The binder, a nanobody, covered a mostly helical surface on the carrier domain of nonribosomal peptide synthetase 7 from Gibberella zeae, where charged and polar side chains lie among small hydrophobic patches.

Target sequence: VPQTRIGKKLQQLWAEVLSVKVDSIGSQDHFTRLGGDSLAAMKLVASARQVGLELSVTSIFTYPVLEDCARILEADQ

Starting binder: QVQLQESGGGLVQAGGSLRLSCAASGSIISEYITTWYRQAPGKQREWVATMLSTGVLFYASSVEGRFTLSRDNAKNTVYLQMNSLKPEDTAVYYCNLLKDLVEYWGQGTQVTVSS

This is the structural model for those sequences.
Amino acid sequence: VPQTRIGKKLQQLWAEVLSVKVDSIGSQDHFTRLGGDSLAAMKLVASARQVGLELSVTSIFTYPVLEDCARILEADQ
Amino acid sequence: QVQLQESGGGLVQAGGSLRLSCAASGSIISEYITTWYRQAPGKQREWVATMLSTGVLFYASSVEGRFTLSRDNAKNTVYLQMNSLKPEDTAVYYCNLLKDLVEYWGQGTQVTVSS
């Protein structure tokens, strides 16, 4: 389970975009292992903007583990 | 196909309250991510608050504790309750619906908070 505020936001967004239960997403889960592809990544970028987070498709695939992606977003804050 | 209508804006004194409405037609609002943005003259559009389709809520730090989102599925409407309003909350408020990669925007409703 994500520990940070941004990590929890990201968990909720992954659940929305991947159509999986939020409870099944842990901080060490991998975007593509959960079914995330290029289309899902584009949806994640769009959805993240709606909660004030700036992501790119590049960053999602560079940091596909939830906790790592959250750290990148925290650094950008 | 999908249309949004914002309402509830107006002139209010600092410390007052307003409730904005984002009413949808042509779709089921609970299937969308609903987002409120605002834009003051000469400023960039600012994210305010978001309700995920699941009902999970997020707020910008500038409004957290003062603004509250809610949804009435029977009326196909999302509400933004704005309390403890400040002059810096003055802006046109826009409702946005997002599903997959398709966005719909309302026309905006003016909120003016006088000091």
């Amino acid at each position: 389970v994500p520990q940070t505020r941004i990590g929890k936001k990201l968990q909720q967004l992954w659940a929305e975009v991947l159509s999986v239960k939020v409870d099944s997403i842990g901080s060490q889960d991998h975007f593509t292992r959960l079914g995330g592809d290029s289309l899902a990544a584009m949806k994640l970028v769009a959805s993240a903007r709606q909660v004030g987070l700036e992501l790119s498709v590049t960053s999602i695939f560079t940091y596909p583990v939830l906790e790592d992606c959250a750290r990148i977003l925290e650094a950008d804050q | 196909q999908v249309q949004l209508q914002e309402s509830g804006g107006g002139l209010v004194q600092a410390g007052g309250s307003l409730r904005l409405s984002c009413a949808a037609s042509g779709s089921i609002i609970s299937e969308y991510i609903t987002t409120w943005y605002r834009q003051a003259p000469g400023k960039q559009r600012e994210w305010v608050a978001t309700m995920l389709s699941t009902g999970v809520l997020f707020y910008a730090s500038s409004v957290e504790g003062r603004f509250t989102l809610s949804r009435d599925n029977a009326k196909n409407t999302v509400y933004l309750q704005m309390n403890s309003l400040k002059p810096e909350d003055t802006a046109v408020y826009y409702c946005n619906l997002l599903k997959d990669l398709v966005e719909y925007w309302g026309q905006g409703t003016q909120v003016t908070v006088s000091s």

Residues are numbered sequentially along each chain, not by an antibody scheme. All structures and outcomes were predicted computationally, and binding was never measured.

In the starting design, target Gln50 formed hydrogen bonds with binder Thr35, Tyr37 and Glu103, and its backbone with binder Trp47 and Thr50. The binder's CDR2 loop also covered target Lys9, Gln12 and Glu16, while CDR3 reached target Met42, Lys43 and Ala46.

## Variant 1: T50Y and D100G

For binding, T50Y with D100G was predicted to be strongly detrimental. Binder Thr50 in CDR2 had rested against target Gln50 and Val51, and Asp100 in CDR3 had formed a salt bridge with target Lys43. The variant could not be placed reliably, so crowding by tyrosine and loss of the charge pair were both possible causes.

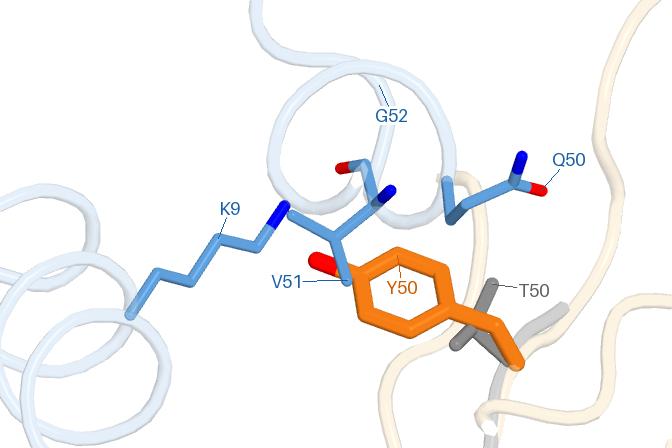
T50Y overlaid on the earlier pose near target Lys9, Gln50 and Val51, with the old side chain gray, the new one orange and target residues blue. In every panel, a dashed line is a polar contact in that particular model; a bond that most other predictions lack is treated as absent in the text.

## Variant 2: I33L and E103Q

I33L with E103Q destabilized the modelled complex. Binder Ile33 in CDR1 had contacted target Glu16, Ser47 and Gln50, and Glu103 in CDR3 had hydrogen-bonded to that glutamine. Leucine branches differently and glutamine lacks glutamate's charge, but no dependable structure showed which change mattered.

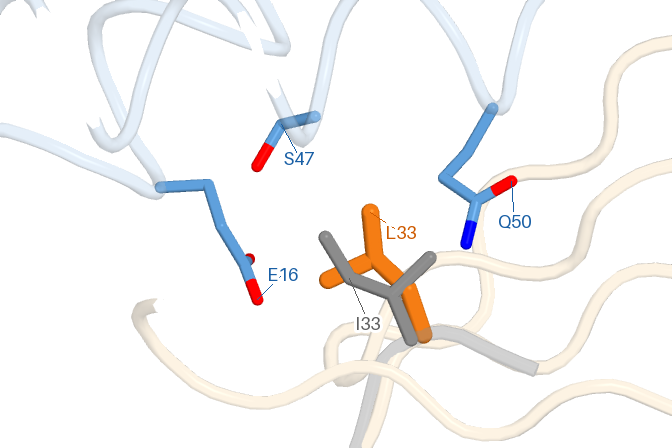
I33L beside target Glu16, Ser47 and Gln50.

## Variant 3: L98I and E103N

With L98I and E103N, predicted binding strength shrank sharply. Binder Leu98 in CDR3 had lain against target Ala46 and Gln50. The new contacts were uncertain, but isoleucine may have fitted poorly, or the shorter asparagine may have fallen short of Gln50.

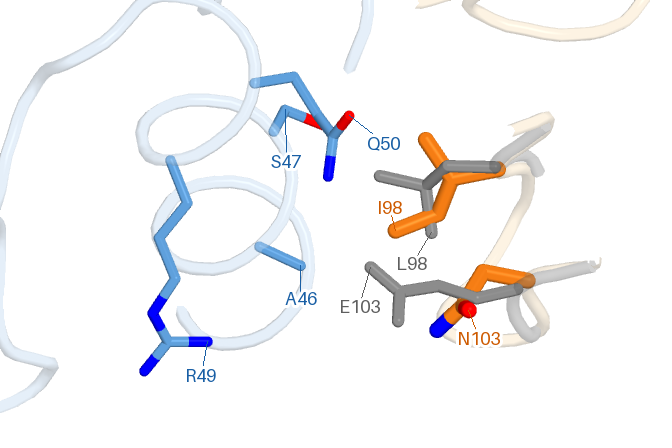
L98I and E103N near target Ala46, Ser47, Arg49 and Gln50.

## Variant 4: T35N and L101A

T35N with L101A was predicted to make the binder much less potent. The swaps altered a CDR1 hydrogen-bond partner of target Gln50 and trimmed the CDR3 leucine covering target Met42 and Lys43. Either could have contributed, and no clear binding arrangement emerged.

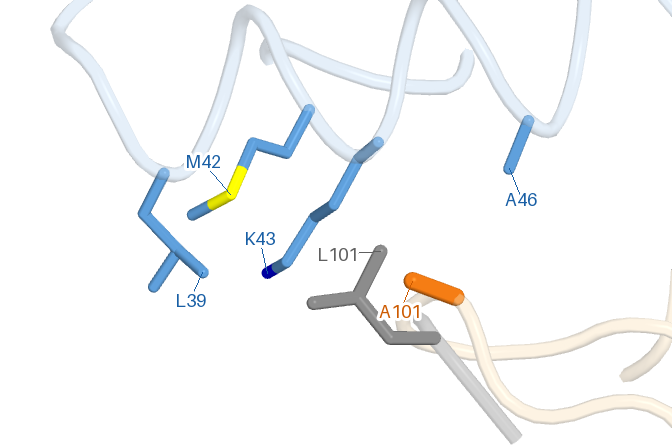
L101A overlaid on the earlier pose near target Leu39, Met42, Lys43 and Ala46.

## Variant 5: S53G and F58L

Against the best design so far, S53G with F58L lost on predicted binding. In CDR2, Ser53 had hydrogen-bonded to target Glu16, and Phe58 had spanned target Lys9, Gln12 and Val51. Losing the hydroxyl or the broad aromatic face could explain this, although the variant's placement was uncertain.

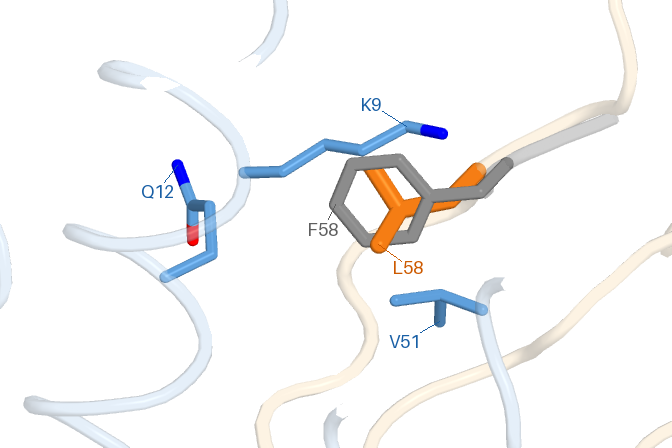
F58L beside target Lys9, Gln12 and Val51.

## Variant 6: I33L and L98K

After I33L and L98K, the binder was expected to hold the target far more loosely. Both original side chains had provided hydrophobic contact around target Gln50. Lysine may have brought a charge into a partly buried site, but no reliable structure supported this or separated it from I33L.

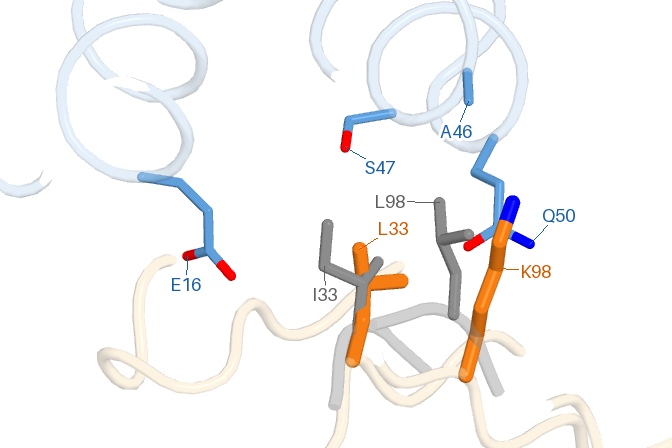
I33L and L98K near target Glu16, Ala46, Ser47 and Gln50.

## Variant 7: T50H and T54N

T50H with T54N was highly detrimental to computed binding. Binder Thr54 in CDR2 had only grazed target Glu16, whereas binder Thr50 had bonded to the target backbone. The bulkier histidine was therefore the more plausible cause, though the new contacts were unresolved.

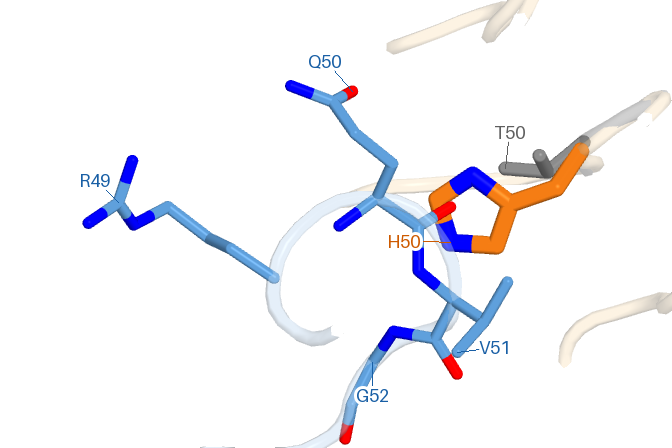
T50H overlaid on the earlier pose near target Arg49, Gln50, Val51 and Gly52.

## Variant 8: I33P and F58L

I33P with F58L greatly destabilized the predicted complex and left its geometry uncertain. Proline lacks a backbone NH and may have distorted CDR1 beside target Glu16 and Ser47, while leucine again replaced the ring that had covered target Lys9, Gln12 and Val51.

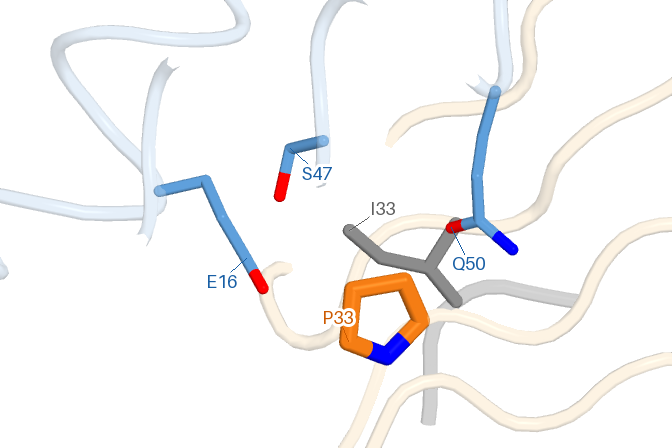
I33P beside target Glu16, Ser47 and Gln50.

## Variant 9: T50W

With T50W alone, predicted binding strength fell steeply. No trustworthy pose resulted, but tryptophan probably could not fit where threonine had nestled against target Gln50 and Val51, and it removed the hydroxyl. The same reasoning fitted the tyrosine and histidine variants.

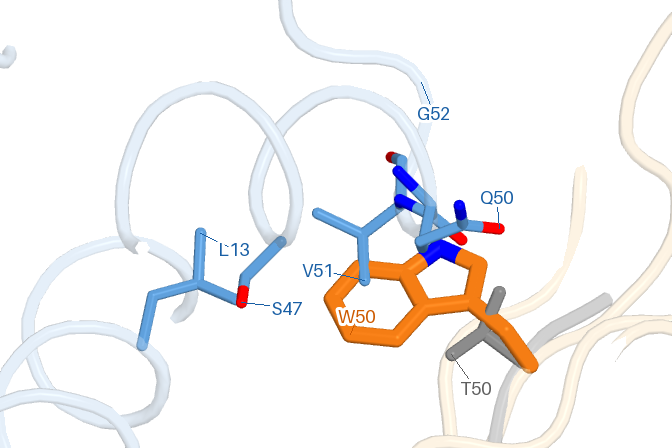
T50W overlaid on the earlier pose near target Leu13, Ser47, Gln50 and Val51.

## Variant 10: V56I and L101G

V56I with L101G rendered the binder far less potent in the prediction. Binder Val56 in CDR2, which had touched target Gln12, grew by a carbon, while binder Leu101 lost the side chain covering target Met42 and Lys43. The new interface was undefined, but both variants that shortened Leu101 fared badly, suggesting that its packing mattered.

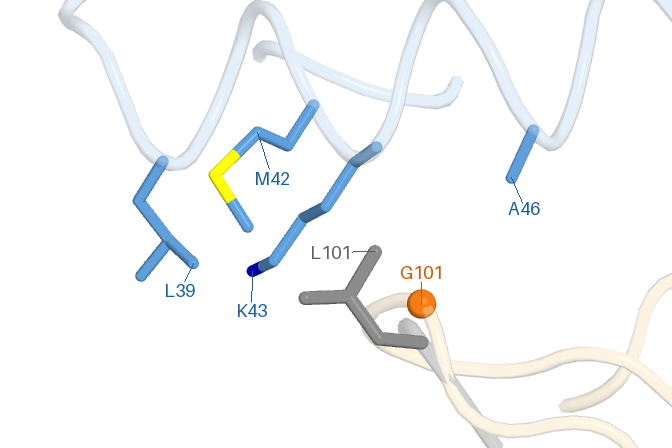
L101G near target Leu39, Met42, Lys43 and Ala46.

## Variant 11: T50L and Y59L

T50L with Y59L lost heavily to the best design so far on computed binding. Binder Tyr59 in CDR2 had only brushed target Arg5. Although the variant had no settled pose, leucine at position 50 resembled the earlier replacements in being larger than threonine and unable to reproduce its hydroxyl.

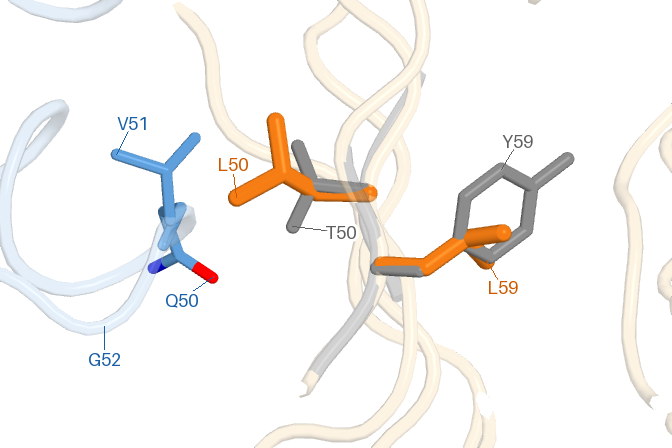
T50L and Y59L overlaid on the earlier pose, with target Gln50, Val51 and Gly52.

## Variant 12: S53D

After S53D, the binder was predicted to grip the target much more loosely. Binder Ser53 had hydrogen-bonded to target Glu16, so aspartate probably replaced a donor with a repelling negative charge, though its position could not be established. The starting binder remained the best design so far.

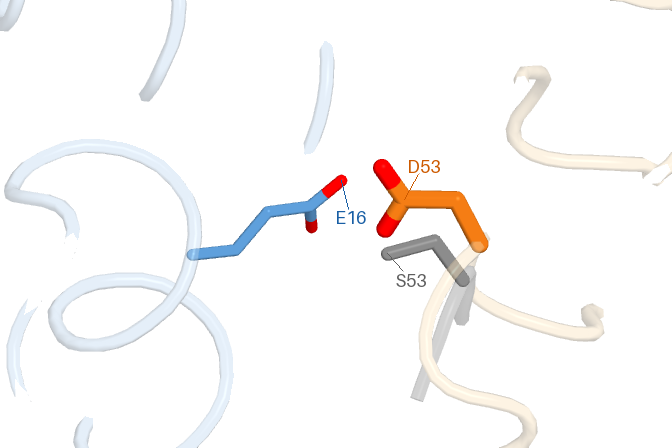
S53D beside target Glu16.

## Variant 13: T54S

T54S was predicted to benefit binding. The swap removed a methyl group from CDR2 and kept the hydroxyl. Both residues made only marginal contact with target Glu16, so the contacts did not explain the gain. T54S was carried forward.

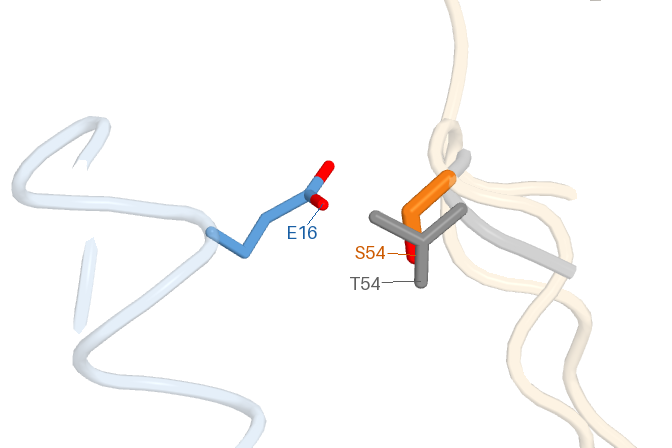
T54S beside target Glu16.

## Variant 14: Y59D and D100G

Y59D with D100G stabilized the modelled complex. In the best design so far, binder Tyr59 had made a backbone hydrogen bond to target Arg5, whereas Asp59 had no persistent target contact. Binder Gly100 gave up the salt bridge and only skimmed target Lys43 and Ala46. These losses did not explain the improvement, but they suggested that the salt bridge was dispensable and that T50Y had been the liability in variant 1. Both swaps were kept.

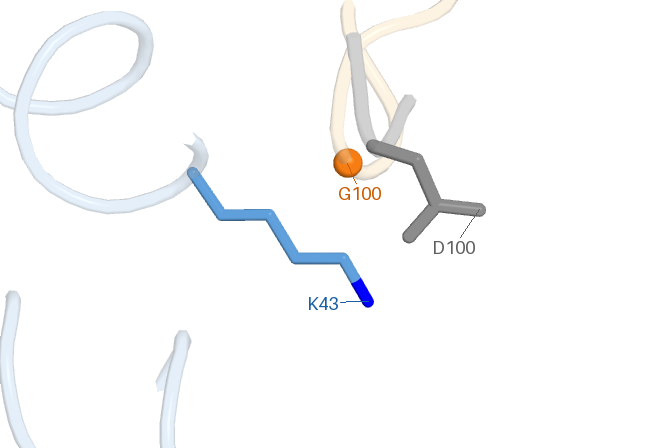
D100G beside target Lys43.

## Variant 15: I28T and T35S

Against the best design so far, I28T with T35S won on predicted binding. In CDR1, position 28 made no lasting target contact before or after. Binder Thr35 by then only grazed target Gln50, as did Ser35. Binder Tyr37 gained packing against that glutamine, perhaps because serine left more room, although neither swap was tested alone. Both were carried forward.

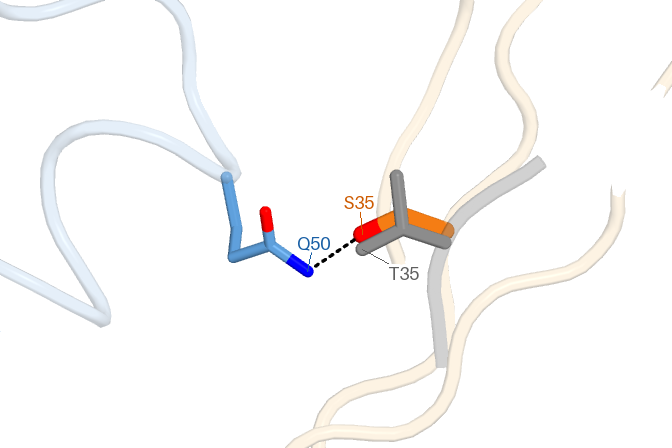
T35S beside target Gln50.

## Variant 16: I33L and F58L

After I33L and F58L, the binder was expected to hold on far more loosely than the best design so far. Binder Leu33 kept target Ser47 but exchanged Glu16 for Gln50, and binder Leu58 kept target Lys9 and Val51 but lost Gln12. Binder Thr50 also stopped packing against target Gln50. Hydrophobicity alone apparently could not substitute for the original shapes, and the swaps were dropped.

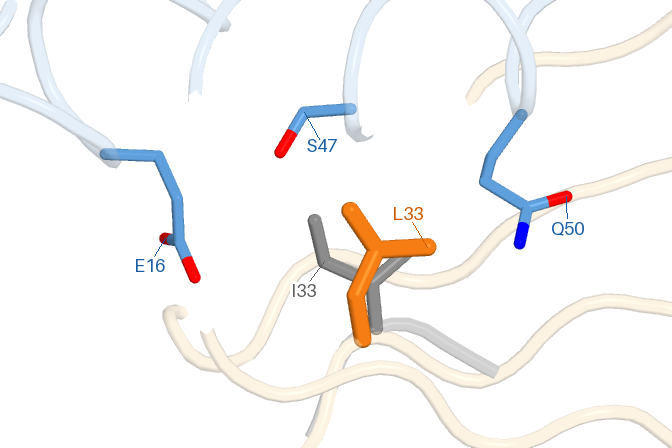
I33L near target Glu16, Ser47 and Gln50.

## The best design and the target's preferences

Variant 15, carrying I28T, T35S, T54S, Y59D and D100G, was the best overall. Its predicted binding was far better than that of the start, with moderate confidence in the interface.

Final binder: QVQLQESGGGLVQAGGSLRLSCAASGSTISEYITSWYRQAPGKQREWVATMLSSGVLFDASSVEGRFTLSRDNAKNTVYLQMNSLKPEDTAVYYCNLLKGLVEYWGQGTQVTVSS

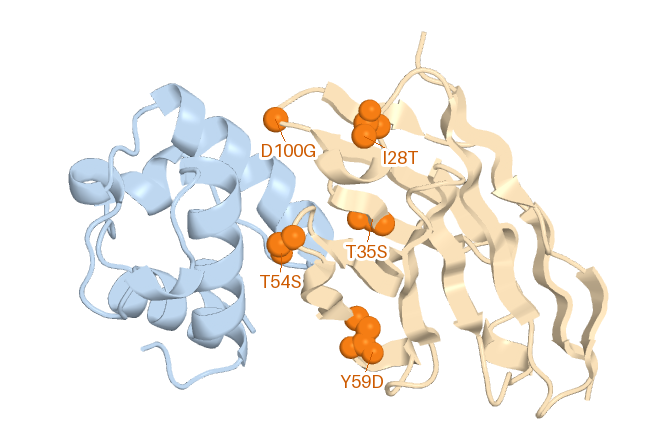
The final complex, with the target pale blue, the binder pale orange and side chains that differ from the start as orange spheres.

The predictions favored a binder that surrounded target Gln50, with hydrogen bonds from framework Tyr37 and CDR3 Asn96, and bonds to its backbone from binder Trp47 and Thr50. Around this center, they favored well-fitted hydrophobic side chains: binder Ile33 on target Glu16 and Ser47, Leu52 and Val56 on target Gln12, Phe58 across target Lys9, Gln12 and Val51, Leu98 on target Ala46 and Gln50, and Leu101 on target Met42 and Lys43. Target Glu16 was suited by a neutral donor, binder Ser53.

The clearest things to avoid were bulk at binder position 50 and negative charge at 53. Replacing Ile33, Phe58, Leu98, Leu101 or Glu103 was also disfavored, though only in paired swaps. The predicted gains came with smaller side chains at positions that ended up making little or no target contact, while the main packing residues were preserved.